Student: The target is a predicted HicB family nuclease of the RNase H fold from Bacillales, possibly just one domain: MSTLEKKQLKEYLERPYNIILKAIHDEAGQYYAARVLEFDGCIATGETKEEAYAAVSEVLEGFIEDMLEDGDPIPEPIGDDQFSGNLRIRMPKSLHRNLSQAAKLEGVSLNQYLIHKLSK

The starting binder is a nanobody, numbered sequentially rather than by an antibody scheme: QVQLVESGGGLVQPGGSLRLSCAASGFNVSDGAMIWVRQAPGKGPEWIAYIFKTHIQFRDDSTKGRFTISRDNAKNTLYLQMTSLKPEDTALYYCARFKFGKGSVDYRGPGTQVTVSS

In silico complex, binder last:
Amino acid sequence: MSTLEKKQLKEYLERPYNIILKAIHDEAGQYYAARVLEFDGCIATGETKEEAYAAVSEVLEGFIEDMLEDGDPIPEPIGDDQFSGNLRIRMPKSLHRNLSQAAKLEGVSLNQYLIHKLSK
Amino acid sequence: QVQLVESGGGLVQPGGSLRLSCAASGFNVSDGAMIWVRQAPGKGPEWIAYIFKTHIQFRDDSTKGRFTISRDNAKNTLYLQMTSLKPEDTALYYCARFKFGKGSVDYRGPGTQVTVSS
Repeated sequence: MSTLEKKQLKEYLERPYNIILKAIHDEAGQYYAARVLEFDGCIATGETKEEAYAAVSEVLEGFIEDMLEDGDPIPEPIGDDQFSGNLRIRMPKSLHRNLSQAAKLEGVSLNQYLIHKLSK
Repeated sequence: QVQLVESGGGLVQPGGSLRLSCAASGFNVSDGAMIWVRQAPGKGPEWIAYIFKTHIQFRDDSTKGRFTISRDNAKNTLYLQMTSLKPEDTALYYCARFKFGKGSVDYRGPGTQVTVSS
């Protein structure tokens, strides 16, 4: 890797990527799996949470190194600032009518009714 | 210039042991992820385990307790120590350099045959 790529690697590794830890119980016993949400297939395991976290951090380094070397786009960390909160959906006309009628009966907007139903 | 050459395969009885070697040239085995893959007759390739820095990952439990992956950076060689061999371990075993971003290998060796039978 070039000097520039080494600097970029260090900067990417400091970004707030989302790491998910999961306790696993299977035929191998009890252990932990860690994955980095933004990177498909960036997964590692360990006997403790600390080991799984350390392992997945090394795997993430490998992903970023390979992507920098190959010139592939590197994912940005997922956070709320990437979403406007606005969504347009299409649905059958009968469903639209039913939802509109239910919202009216409850005294709320269609949008408020939908948010309530989706939040559950 | 990049070459990977496997050795150490052969015929072994069930319950036996083999140590596979993968000699690398044209790059350092410490520079990236190294992986062992096997392909049984009539089946697709099946990755076994990879090593990257201090991390070792196995695909599943069927090999994790019986196989050990390691490397010797001074000899530029990757190893697969296999114990408690079973007939279902019969396959062509090859080593490769693994690319995390692509989820695939970029260089592989020709492989060494492992045959487990009575």

How does it sit?

Tutor: It lies along an acidic target helix. In the binder's CDR2, F52 rests on target E58 and G62, K53 forms salt bridges with E61 and E65, and T54 hydrogen-bonds to E58. Binder H55 touches target A44, A55 and V59, its backbone bonding to E58.

In CDR3, K99 pairs with target D66, E69 and D70, and K102 touches D70. Binder F100 covers target V59, G62 and F63, its backbone bonding to D66. All structures and binding outcomes here are computed predictions, not measurements.

Student: With that as the baseline, is binding stronger or weaker after the binder substitution F100Y?

Tutor: Weaker, by prediction. Tyrosine adds a hydroxyl to the ring lying on target V59, G62 and F63. No reliable pose emerges, but a polar group may be costly to bury on that nonpolar patch.

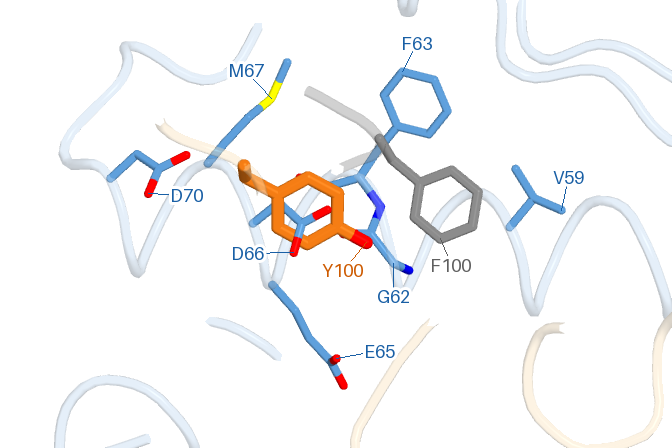
F100Y laid onto the earlier pose, with the old side chain gray, the new one orange and target residues, including V59, G62 and F63, blue. Only one of the repeated predictions is pictured each time, with dashes for its possible hydrogen bonds; the text goes by what most predictions agree on, which may be fewer bonds.

Student: With K53H, H55F and K102R together, does the binder become less sticky?

Tutor: Yes, it is predicted to. Histidine, usually neutral, would probably give up K53's salt bridges to target E61 and E65. The new contacts are uncertain, though, and no single substitution can be blamed.

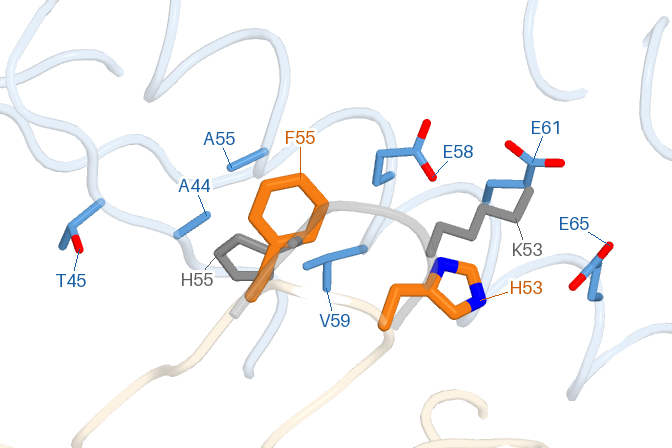
H55F and K53H near target A55, E58, E61 and E65.

Student: What would you expect F52Y, H55Y and G101R to do to binding?

Tutor: Probably weaken it. All add bulk, near target G62, V59 and M67 respectively. Crowding is possible, but there is no dependable structure to show where.

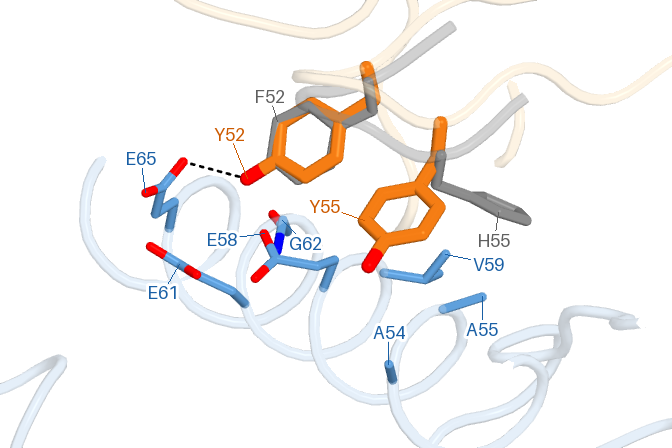
F52Y and H55Y near target A55, E58, V59 and G62.

Student: I'm thinking about T54D. Worth it?

Tutor: Probably not; binding is predicted to fall. Threonine bonds to target E58 through both backbone and side chain. Aspartate's placement is unclear, but its negative charge would likely repel that glutamate.

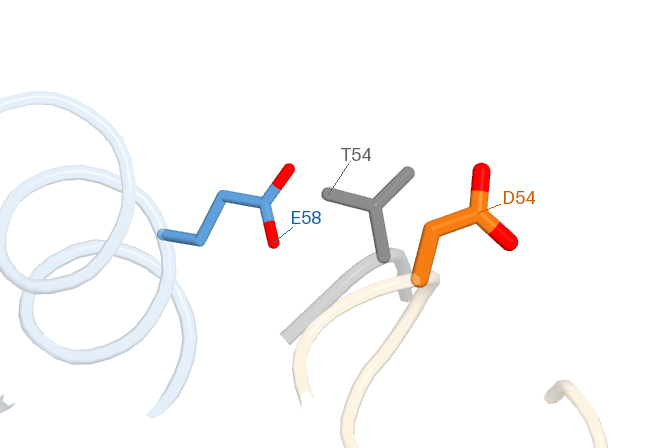
T54D laid onto the earlier pose beside target E58.

Student: If I skip the variant with T54N, H55I and G101F, do I miss a better binder?

Tutor: No, predicted binding declines. It alters both T54 and H55, which bond to target E58, and puts a ring where glycine only grazes target F63, D66 and M67. Without a trustworthy pose, the cause stays open.

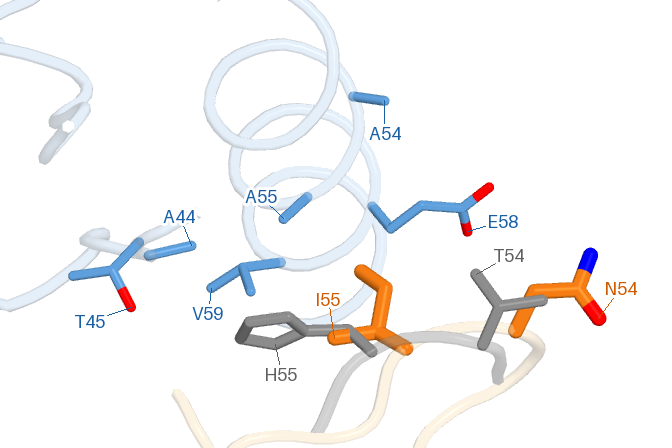
H55I and T54N near target A44, A55, E58 and V59.

Student: Following G101S, how does the binder compare with the baseline?

Tutor: It is predicted to bind better. Where glycine hardly meets the target, serine rests against M67 and makes a backbone hydrogen bond to D66. A small side chain seems to fill spare room and settle the loop. G101S joins the baseline.

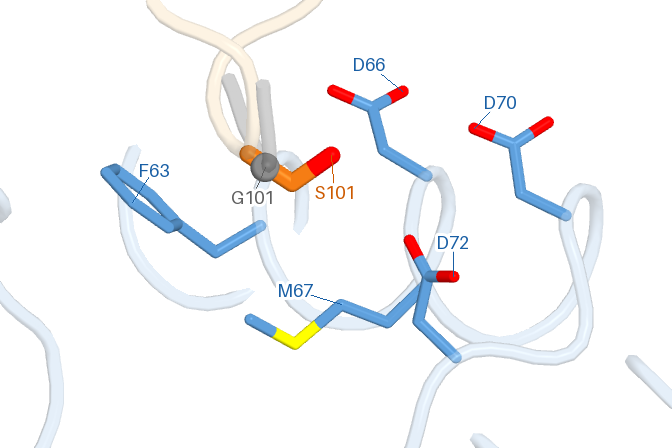
G101S among target F63, D66 and M67.

Student: Stronger or weaker with F100S?

Tutor: Much weaker, in the prediction. Serine cannot be placed reliably, and is presumably too small and polar to replace the ring over target V59, G62 and F63.

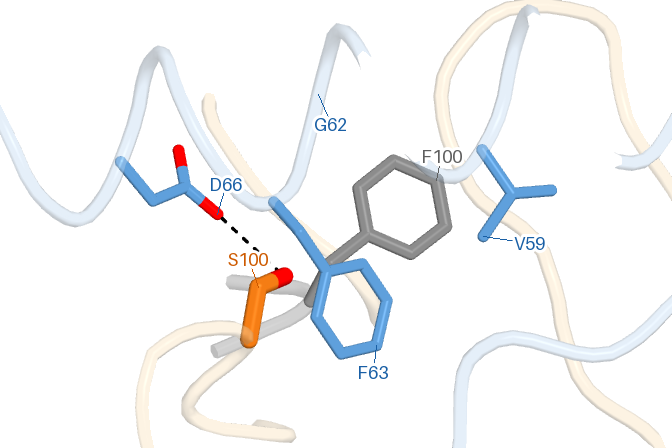
F100S facing target V59, G62 and F63.

Student: Does Q57Y make the binder less sticky?

Tutor: Yes, far less, as modelled. Glutamine only brushes target T45, so lost contacts don't explain it. The rigid ring may not fit there, though the variant's pose is unresolved.

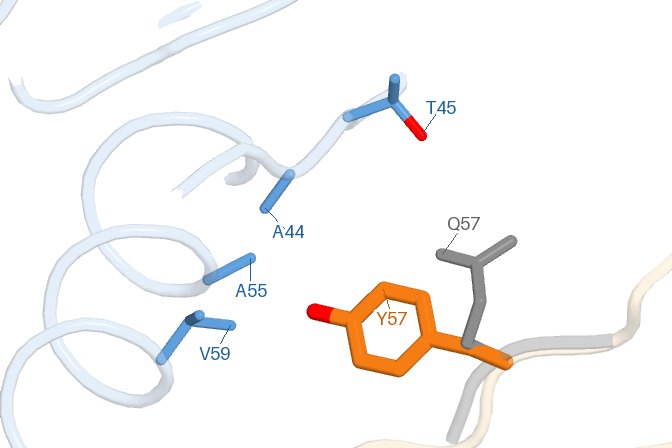
Q57Y laid onto the earlier pose near target A44 and T45.

Student: What should I expect from F52L, K99Y and F100W?

Tutor: Probably weaker binding. K99Y removes the charge that pairs with target D66, E69 and D70, while the others reshape the packing around target G62. Any could contribute, and no clear pose separates them.

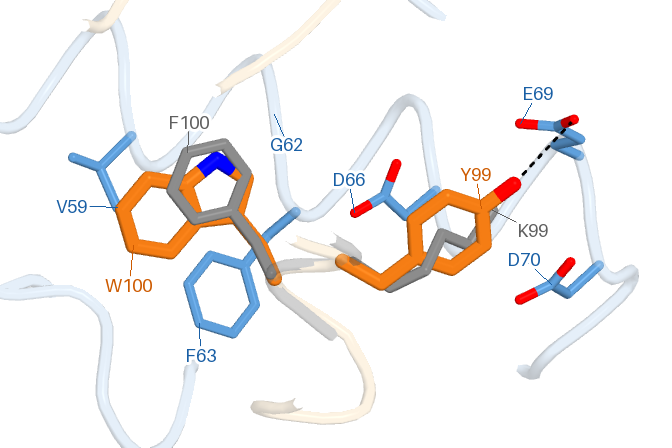
F100W and K99Y near target F63, D66, E69 and D70.

Student: Is H55D worth making?

Tutor: Probably not; a large loss of binding is predicted. In this baseline, the histidine's backbone bonds to target E58. The new geometry is uncertain, but aspartate would bring a negative charge close to that acid and to nonpolar V59.

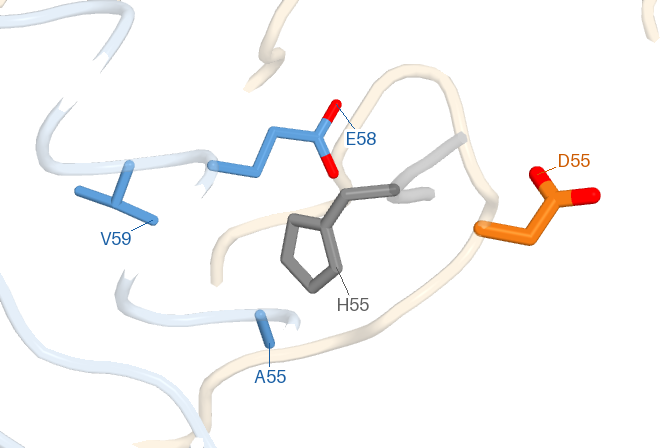
H55D beside target A55, E58 and V59.

Student: Would dropping S101V mean missing a better binder?

Tutor: No, computed binding falls. Serine's contacts with target D66 and M67 give way to an uncertain pose. Valine branches close to the backbone, which may not suit this loop.

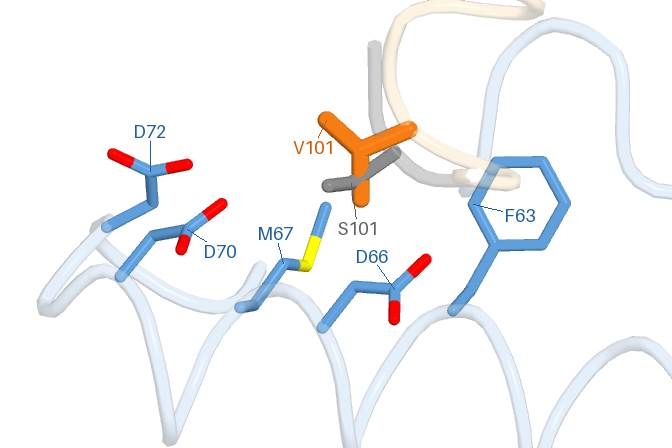
S101V among target F63, D66 and M67.

Student: How does D31Y compare with the baseline?

Tutor: It is expected to bind worse. This CDR1 aspartate scarcely reaches target E65, and tyrosine has no reliable placement, so the contacts offer no explanation.

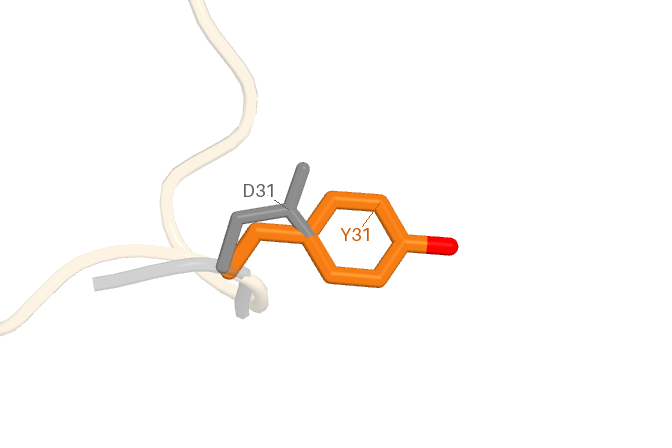
D31Y, with no target residue close enough to draw.

Student: Which word fits binding with F100M, stronger or weaker?

Tutor: Stronger, by prediction. Methionine keeps the packing on target V59, G62 and F63 and the backbone bond to D66. Binder H55 also gains contact with target V59, and binder S101 with target F63, so a flexible hydrophobic chain may let its neighbours settle closer. F100M is carried forward.

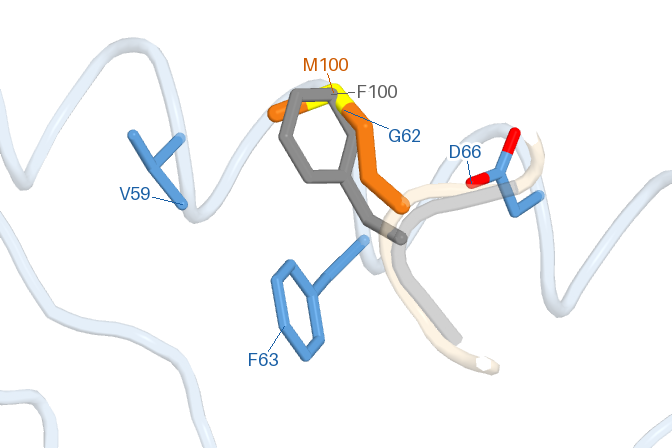
F100M against target V59, G62 and F63.

Student: Is the binder less sticky with F52T?

Tutor: Yes, that is the prediction. Threonine hydrogen-bonds to target E58 but loses the ring's packing on E58, E61 and G62. Binder K53 gains a backbone bond to E58, and binder H55 shifts from target V59 to A55. The new bonds apparently don't repay the lost surface.

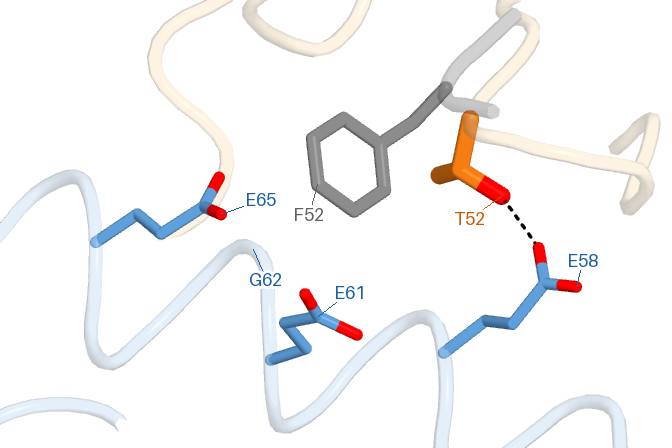
F52T beside target E58, E61 and G62.

Student: What would F52Y, H55V and M100F do together?

Tutor: Probably strengthen binding. Y52 keeps a ring on target E58 and G62 and adds hydrogen bonds to E65 and the G62 backbone. V55 nestles against target A55 and E58, and F100 makes the same contacts as methionine. Elsewhere, binder Q57 gains packing on target A44 and a bond to the T45 backbone, although binder S101 leaves target F63 and framework D61 nears the like-charged target D26.

Credit belongs to the whole set, which enters the baseline. F52Y also appears in an earlier losing combination, so its partners seem to matter.

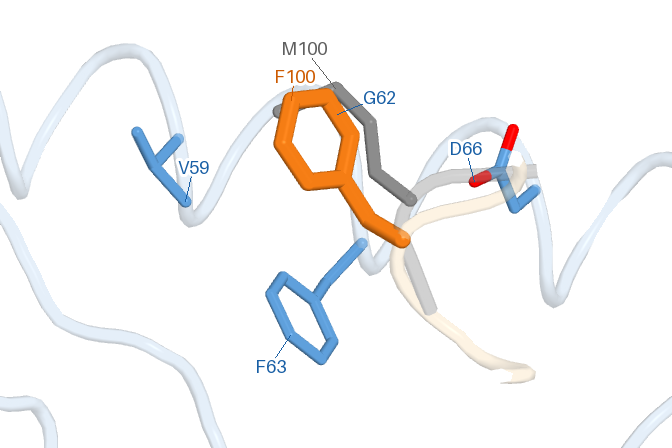
M100F against target V59, G62 and F63.

Student: How about Y52F, F100M and S101G? Worth it?

Tutor: Probably not; predicted binding drops steeply, with no dependable pose. The binder loses the hydroxyl that reaches target G62 and E65, and the serine touching M67. Methionine's earlier benefit either fails to offset that or depends on its surroundings.

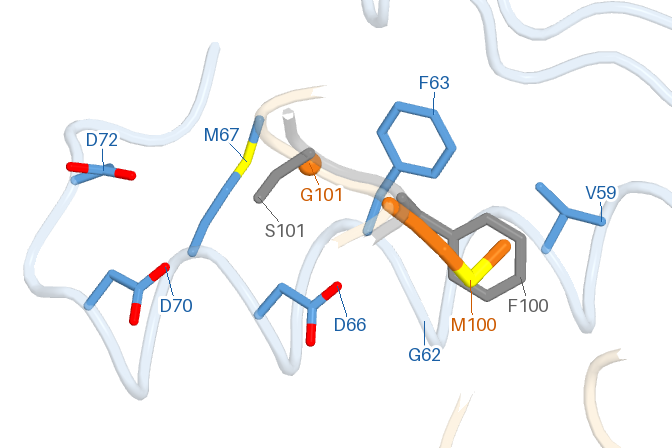
F100M and S101G near target V59, F63, D66 and M67.

Student: Would leaving out Q57E cost me a better binder?

Tutor: No, binding is expected to decline. Glutamate keeps the contacts with target A44 and T45, and binder V55 even gains target V59, so contacts don't account for it. Extra negative charge facing an acidic target may be responsible.

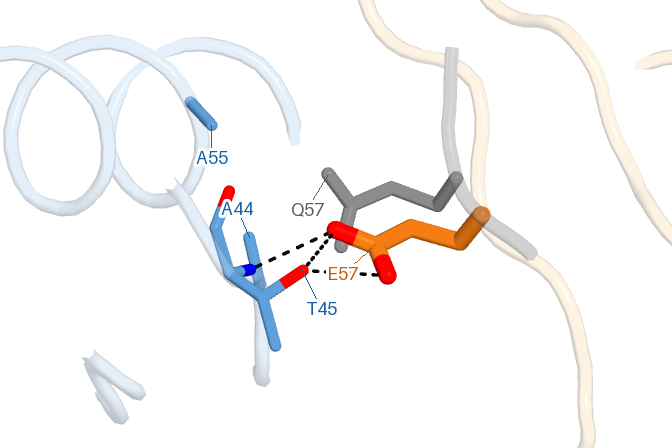
Q57E beside target A44, T45 and A55.

Student: After S101Y, how does binding compare with the baseline?

Tutor: It is modelled as worse. Tyrosine retains the backbone bond to target D66 and the contact with M67, adds packing on D66, D70 and D72, and hydrogen-bonds to D72. Perhaps shielding those acids from water costs more than the added contacts return.

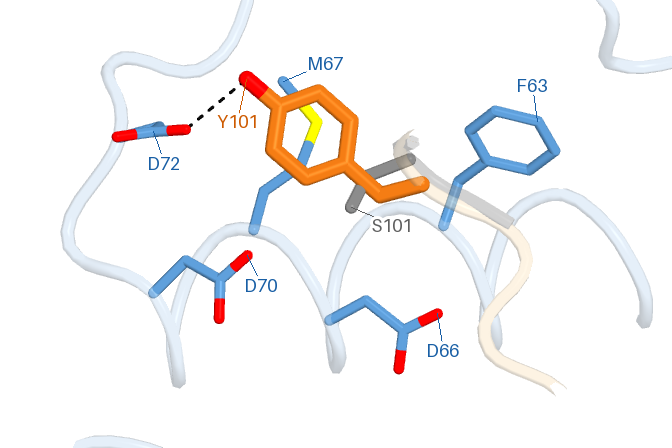
S101Y among target D66, M67, D70 and D72.

Student: And F100V, stronger or weaker?

Tutor: Far weaker, by prediction. No convincing pose emerges. Valine is hydrophobic, but probably too short to span target V59, G62 and F63 as phenylalanine and methionine do.

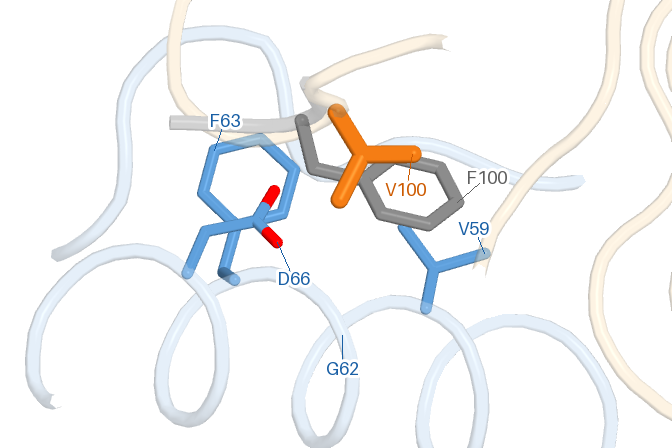
F100V facing target V59, G62 and F63.

Student: Which design ranks best across the rounds?

Tutor: The one carrying F52Y, H55V and G101S. It is predicted to bind far better than the start, with moderate confidence in its modelled interface: QVQLVESGGGLVQPGGSLRLSCAASGFNVSDGAMIWVRQAPGKGPEWIAYIYKTVIQFRDDSTKGRFTISRDNAKNTLYLQMTSLKPEDTALYYCARFKFSKGSVDYRGPGTQVTVSS

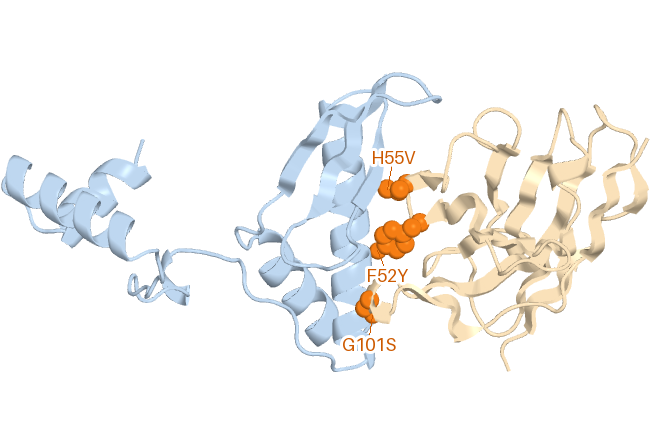
The whole final complex, with the target pale blue, the binder pale orange and the side chains that differ from the start as orange spheres.

Student: So what does this target want from a binder?

Tutor: The predictions favor phenylalanine or methionine at binder position 100, covering target V59, G62 and F63, with a small serine at 101 beside D66 and M67. In CDR2 they favor an aromatic ring at 52, best as tyrosine in the combination with V55 and F100. They also favor keeping T54 against target E58, and Q57 against the strand at target A44 and T45. Binder K53, K99 and K102 form the final salt bridges to target E61, E65, D70 and D72, though none of these lysines is varied alone.

They disfavor acids at binder positions 54, 55 and 57, tyrosine at 31 or 57, short or hydroxyl-bearing side chains at 100, and branched or bulky ones at 101, even where bulk adds contacts.